Shaping a minibinder for a bacterial RimI-like acetylase

Our target is a bacterial enzyme resembling RimI, the acetylase of ribosomal protein S18. The site is a patch of helices, strands and loops that mixes hydrophobic side chains, charged ones and exposed backbone. The binder has 92 residues.

The target sequence, possibly one domain of the enzyme, is MYPQFVIRAGRPSDADQLTKLAFLSKAHWGYPKEWLDLWHADLTVTPGMIESSIAYVAETEEQIIGFWVRAAVDSDEPTRGWLFVHPDHMGRGVARALWSELRKETAARGIKSFVIEADPNAVPFYLALGAEKIGEKESSVIPGRLFPILRVSV

The starting binder is GDSGFAFLVKLDDSESYFFIINRQDDEDAEYEYLARLYDKDYNKKDLDEPIEGDELDEVFEKIEEYAKEKGYEAELEDLDGFYYYVRLKAIN

Folding the sequences together gives this model.
Amino acid sequence: MYPQFVIRAGRPSDADQLTKLAFLSKAHWGYPKEWLDLWHADLTVTPGMIESSIAYVAETEEQIIGFWVRAAVDSDEPTRGWLFVHPDHMGRGVARALWSELRKETAARGIKSFVIEADPNAVPFYLALGAEKIGEKESSVIPGRLFPILRVSV
Amino acid sequence: GDSGFAFLVKLDDSESYFFIINRQDDEDAEYEYLARLYDKDYNKKDLDEPIEGDELDEVFEKIEEYAKEKGYEAELEDLDGFYYYVRLKAIN
Repeated sequence: MYPQFVIRAGRPSDADQLTKLAFLSKAHWGYPKEWLDLWHADLTVTPGMIESSIAYVAETEEQIIGFWVRAAVDSDEPTRGWLFVHPDHMGRGVARALWSELRKETAARGIKSFVIEADPNAVPFYLALGAEKIGEKESSVIPGRLFPILRVSV
Repeated sequence: GDSGFAFLVKLDDSESYFFIINRQDDEDAEYEYLARLYDKDYNKKDLDEPIEGDELDEVFEKIEEYAKEKGYEAELEDLDGFYYYVRLKAIN
């Protein structure tokens, strides 16, 4: 029997758990430890970031197993955001459930789309949501690594 | 800039193209599933005829037919239990 999860709004007090989950999830993909160290600031979620963002978490009785936090702005430029799912809970519809709530809130604020710099490993998920590739950019953290730039419609 | 991801999708070096199969939840969608073609750089590629249908097996059969005509073998994979993609491998 699979543990049930619910989606709820993120709280500033979630920040430490979300940071730990971001590092756990990123490490799962086999990135070099040196890259994870370079990403330290990018993978750190602060209470203030949650407070100023559209934030949702997926939660079981025991733990947070996924989250999506992103800037609440209408911009044609890439905006800050994090989407992570606990590796042990992948394939259970967690990211889709987070999208359902984030999409509703984003639309309620009158925001029609957002632009992201996507980890190549995550691009197929965003394409499945209907995202369009609009460019690419070299990583500012890992020289020579290219990130697709995607527009996600709400 | 930011980066985020939720899922592992392996695109090996032998793959030239892939399809993303989207289950359409929109009330106005004519078909349950729609397949879209992408190259290895994630650019969407046009199809002469839409690949869509009300059942996943139907859509996958259409993709297999397309792949065979182009000299590729098609493999269906599941993204987070709700979205599908098809990896195309050249037949050697």

Every structure and binding effect described here is a computed prediction, and none has been measured. Each variant is built on, and compared with, the best design so far, which we call the template.

We begin with two binder swaps, Ala6 to Gly and Tyr38 to Arg. Ala6, in a loop, touches target Leu83, and Tyr38, on the second strand, rests against target Leu127. The pair is predicted to weaken binding, so the template stays. The variant cannot be placed reliably on the target, leaving no contacts to explain the result.

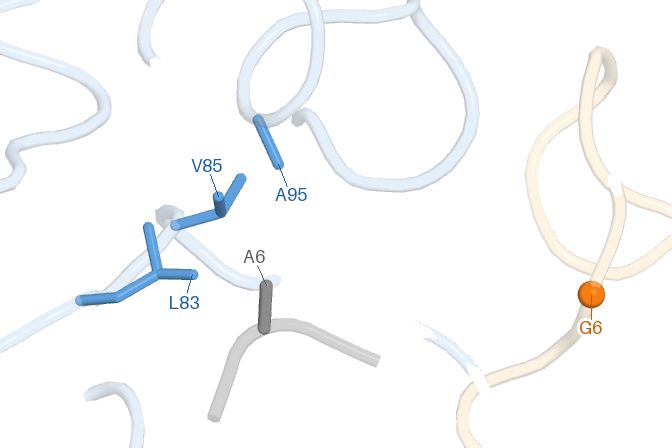
Ala6 to Gly, laid onto the earlier pose near target Leu83, Val85 and Ala95, with old side chains gray, new ones orange and target residues blue. The close-ups each come from a single predicted structure, whose polar contacts are dashed; the text follows the consensus of the predictions, so the two can differ.

Next come binder Gly4 to Ala and Ile20 to Thr. Gly4, in the N-terminal loop, grazes target Leu83 and Tyr126, while Ile20, on the first strand, meets target Pro124, Leu127 and Ala128. Predicted binding is essentially unchanged, and neither swap is kept. Ala4 reaches target Phe84 and Thr20 loses Pro124, so a small gain may offset a small loss.

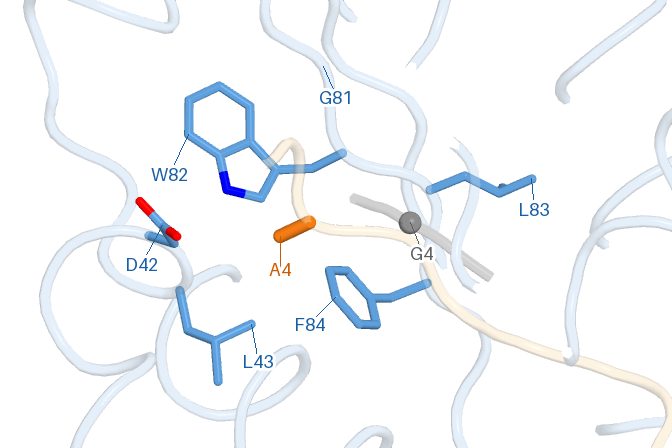
Gly4 to Ala, near target Trp82, Leu83 and Phe84.

Now take binder Phe7 to Tyr and Asn22 to Ser. The loop residue Phe7 lies against target Ala95 and Phe125, and Asn22, on the first strand, hydrogen-bonds to the backbone of target Ala128. This variant is predicted to strengthen binding and becomes the template. Tyr7 still meets Phe125, Ser22 keeps the hydrogen bond, and binder Tyr83 now touches Phe125 too. Closer packing there may help, but neither swap can be credited alone.

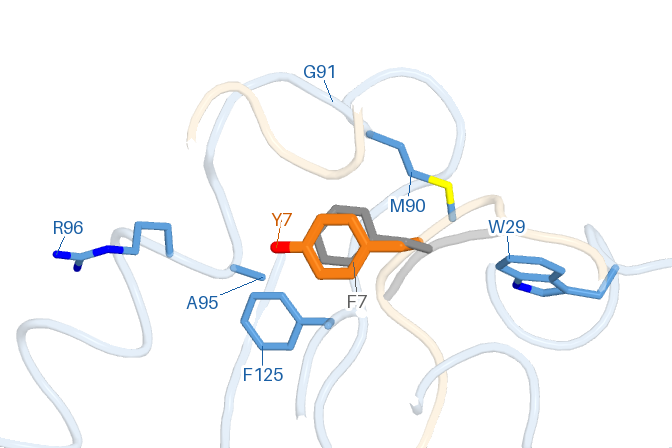
Phe7 to Tyr, among target Met90, Ala95 and Phe125.

The following variant combines binder Asp25 to Phe with Tyr38 to His. From a loop, Asp25 forms a salt bridge with target Arg96, while Tyr38 covers target Leu127. Binding is predicted to weaken, and both swaps are dropped. Phe25 touches Arg96 but cannot pair with its charge, and His38 offers Leu127 a smaller, more polar ring. Either could be responsible.

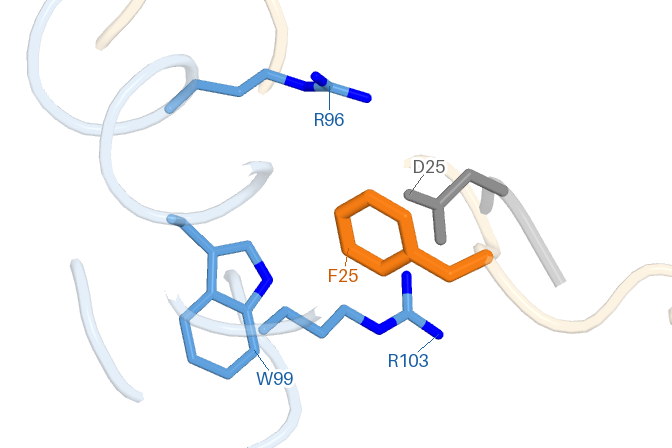
Asp25 to Phe, with the old binder laid onto the new pose, near target Arg96, Trp99 and Arg103.

Consider binder Phe5 to Leu with Tyr83 to Pro. Phe5, in the N-terminal loop, nestles among target Lys26, Trp29, Tyr31, Phe84, Asp119 and Asn121. Tyr83, on the fourth strand, hydrogen-bonds to target Arg96 and lies against Phe125, Ala128 and Leu129. Together the swaps are predicted to weaken binding, so we keep the template. Leu5 loses target Lys26, Tyr31 and Phe84, and Pro83 retains only Ala128. Both cover less surface, and proline, lacking a backbone NH, may also disturb the strand.

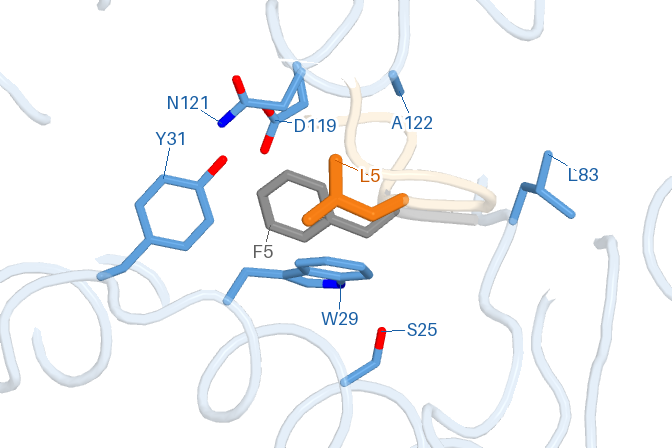
Phe5 to Leu, near target Trp29, Tyr31, Leu83 and Asp119.

In another binder loop we have Tyr42 to His and Asn43 to Tyr. Tyr42 contacts target Val123, Leu127 and Pro148, while Asn43 just brushes target Lys133. The prediction is stronger binding, and both swaps enter the template. His42 keeps only Val123, but Tyr43 settles against Lys133. A ring along the lysine's hydrocarbon stem is a plausible gain, though that swap is never tested alone.

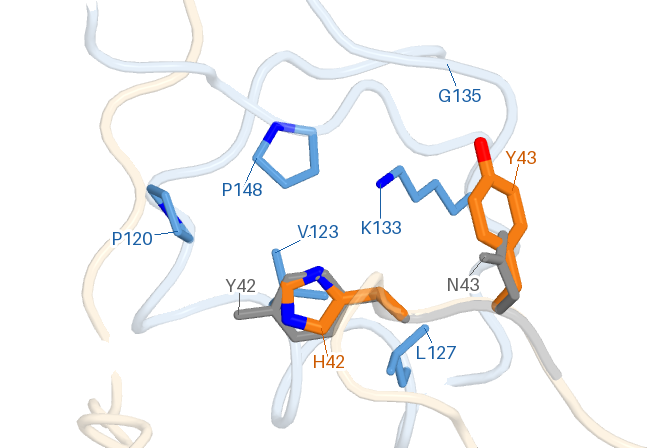
Tyr42 to His and Asn43 to Tyr, near target Val123, Leu127, Lys133 and Pro148.

We turn to binder Gly4 to Met and Phe18 to Val. Gly4 makes only glancing contact with the target, and Phe18, on the first strand, leans on target Leu127. These swaps are predicted to weaken binding and are set aside. Met4 reaches target Trp82, Leu83 and Phe84, but neighboring binder Phe5 loses Lys26, Tyr31 and Asp119, and Val18 has no lasting contact. Methionine may displace the loop, or valine may be too short.

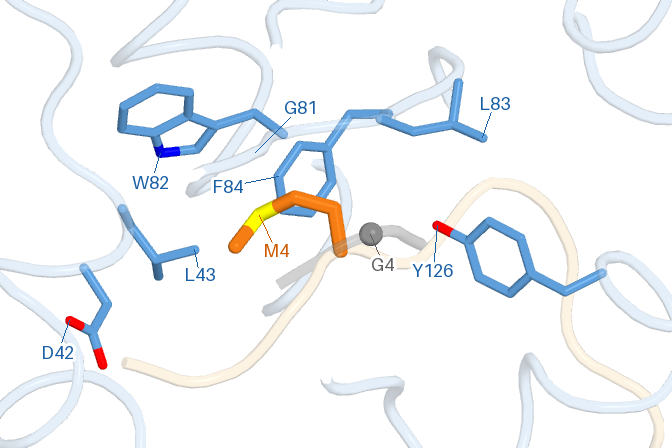
Gly4 to Met, beside target Trp82, Leu83 and Phe84.

Here is a single binder swap, Tyr7 to Gln. In the template, this ring touches target Met90, Ala95 and Phe125. Glutamine is predicted to weaken binding, so tyrosine stays. Gln7 moves toward target Trp29, Asn121 and Ala122, and binder Phe5 again loses partners. The loop gains hydrogen bonds, but they apparently do not make up for taking a ring off a hydrophobic patch.

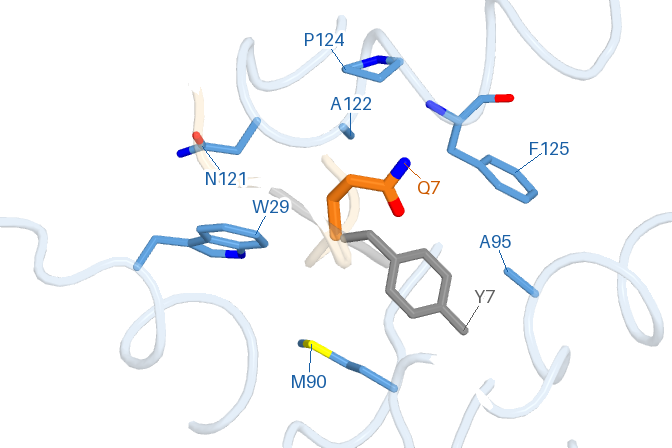
Tyr7 to Gln, amid target Trp29, Met90, Ala95, Asn121 and Phe125.

Then comes binder Asp80 to Ser. This loop aspartate hydrogen-bonds to the backbone of target Gly93 and Arg96 and touches Phe125. The swap is predicted to weaken binding greatly and is discarded. Ser80 contacts only target Gly91. Backbone NH groups at the start of a helix, as here, are good partners for a carboxylate, and a short, neutral serine probably cannot stand in.

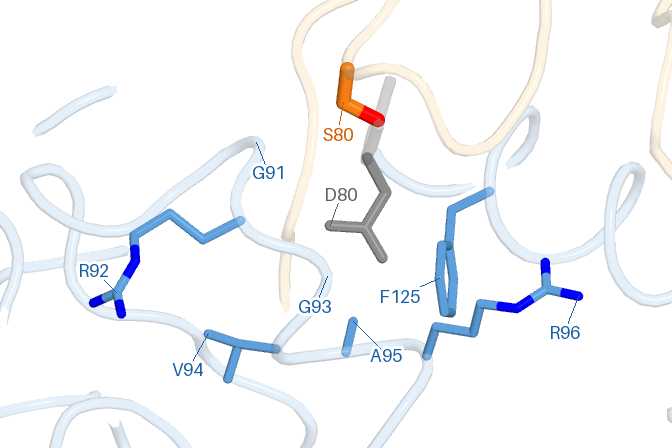
Asp80 to Ser, by the target stretch from Gly91 to Arg96 and Phe125.

What about binder Asp80 to Asn, which sets an amide of similar size against that same target backbone? Again the predicted weakening is large, and aspartate remains. Asn80 loses the hydrogen bonds and scarcely reaches target Gly91. Taken with serine, this suggests that the site needs the charged carboxylate with its two accepting oxygens.

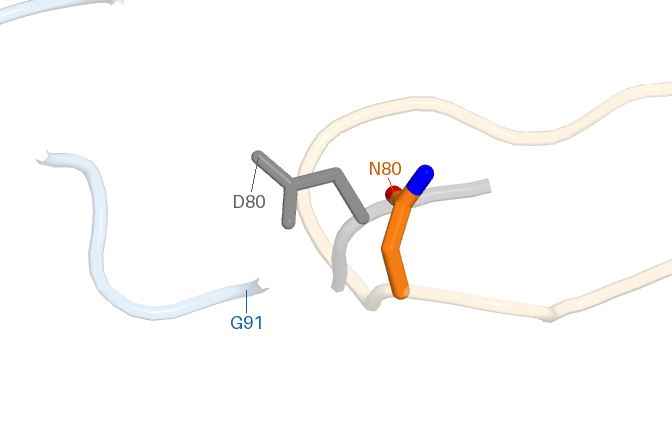
Asp80 to Asn, with the old binder laid onto the new pose, near target Gly91.

Back in the binder loop that faces target Val123, we try His42 to Arg. Histidine touches only that valine. Arginine is predicted to weaken binding, leaving the template as it is. Arg42 keeps Val123 and adds a hydrogen bond to the backbone of target Pro120, but binder residues 6 to 8 lose contacts. A long, charged side chain may suit this nonpolar surface poorly.

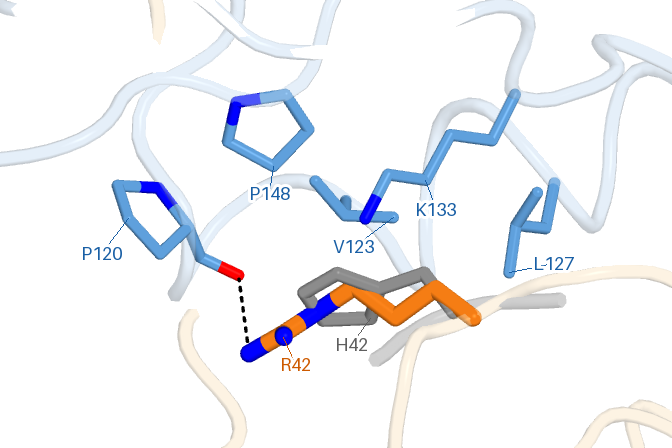
His42 to Arg, near target Pro120, Val123, Leu127 and Pro148.

Another variant pairs binder Asp2 to Glu with Tyr38 to Val. Asp2, near the N-terminus, skims target Glu117, and Tyr38 sits on target Leu127. The result is far weaker predicted binding, and neither swap is retained. The new residues keep the same partners, so their contacts do not explain the size of the drop. Elsewhere, binder Phe5 and Leu8 lose target Tyr31, and binder Val9 loses Pro124.

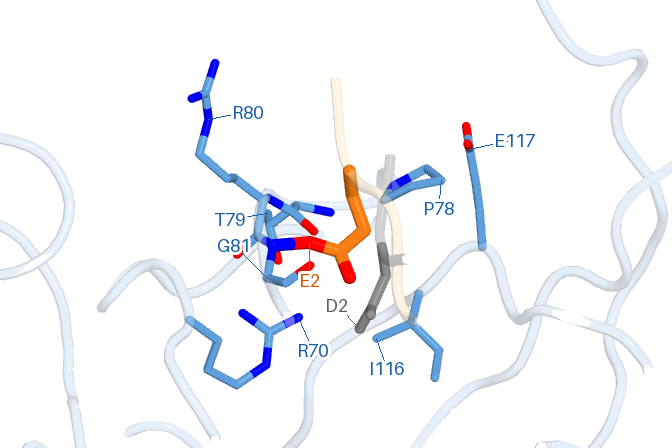
Asp2 to Glu, near target Arg80, Gly81 and Glu117.

Now consider binder Val9 to Ala. This loop valine presses on target Pro124, and its backbone hydrogen-bonds to that of target Asn121. Trimming it is predicted to weaken binding, so valine stays. Ala9 hardly reaches either partner, and binder Tyr7 loses target Met90 and Ala95. The branched side chain probably helps seat the surrounding loop.

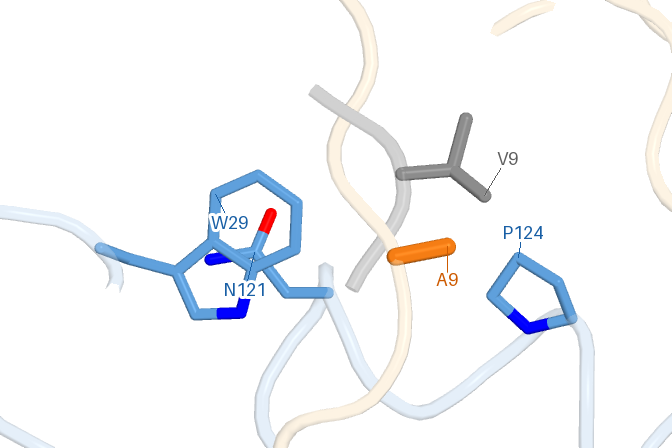
Val9 to Ala, beside target Trp29, Asn121 and Pro124.

On the binder's third strand we have Leu79 to Gly. The leucine also contacts target Pro124. Its removal is predicted to weaken binding sharply, and the swap is rejected. Gly79 has no stable contact, the binder shifts on the target, and its Phe5 loses several partners. Glycine likely both leaves a gap and loosens the backbone next to binder Asp80.

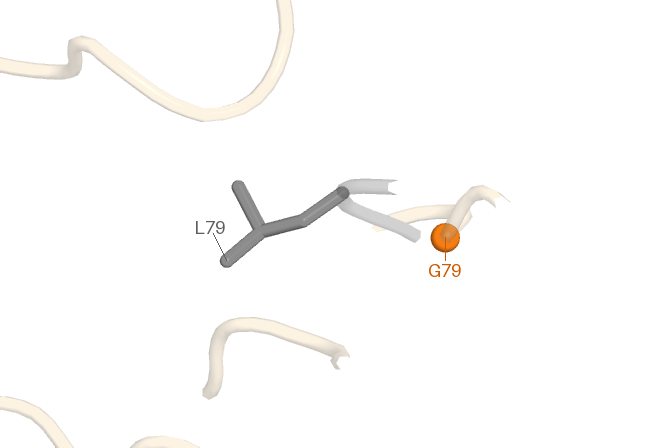
Leu79 to Gly, with the old binder laid onto the new pose and no target residue close enough to draw.

We return to the binder's position 42 with His42 to Phe, where histidine's sole partner is target Val123. This swap is predicted to strengthen binding and is carried forward. Phe42 spans target Pro120, Val123, Leu127 and Pro148, and binder Leu11 gains Pro120 and Asn121. A nonpolar ring seems to match this hydrophobic surface better than histidine or arginine does.

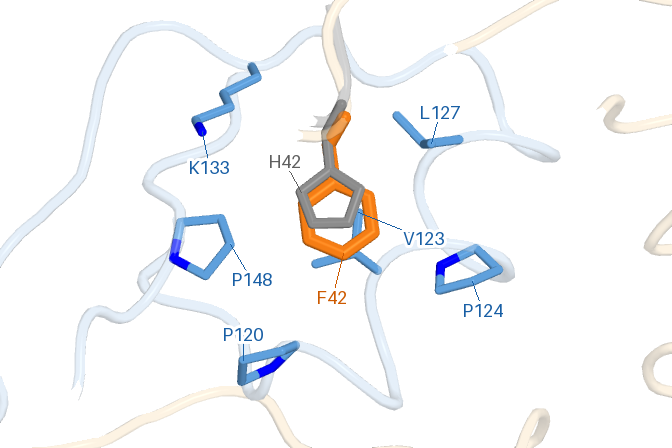
His42 to Phe, among target Pro120, Val123, Leu127 and Pro148.

That variant is the best overall, with a confidently modelled interface and far stronger predicted binding than the start. It carries Phe7 to Tyr, Asn22 to Ser, Tyr42 to Phe and Asn43 to Tyr.

Its sequence is GDSGFAYLVKLDDSESYFFIISRQDDEDAEYEYLARLYDKDFYKKDLDEPIEGDELDEVFEKIEEYAKEKGYEAELEDLDGFYYYVRLKAIN

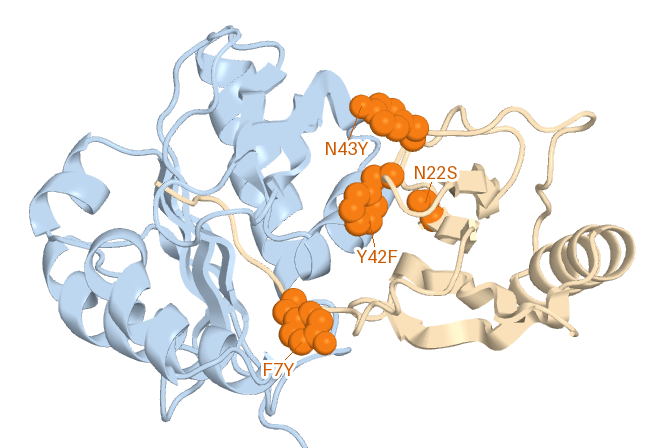
The final complex, with the target pale blue, the binder pale orange and side chains that differ from the start as orange spheres.

So what does this target want? The predictions favor hydrophobic cover for the target helix from Pro120 to Leu129, anchored by a carboxylate on nearby backbone. Single swaps give the clearest evidence. They favor binder Asp80 against target Gly93 through Arg96, Val9 and Leu79 on target Pro124, and Phe42 over target Val123 and Leu127. They also favor a ring at binder position 7, although Tyr7 shows no steady contact in the final model.

With less certainty, since these changed only in pairs, the predictions favor aromatic residues at binder positions 5, 18, 38, 43 and 83, a hydrogen bond from binder position 22 to target Ala128, and binder Asp25 opposite target Arg96. They argue against neutralizing position 80, shrinking the side chains around target Pro124, and putting glutamine at 7 or arginine at 42, even when such a swap brings a new hydrogen bond.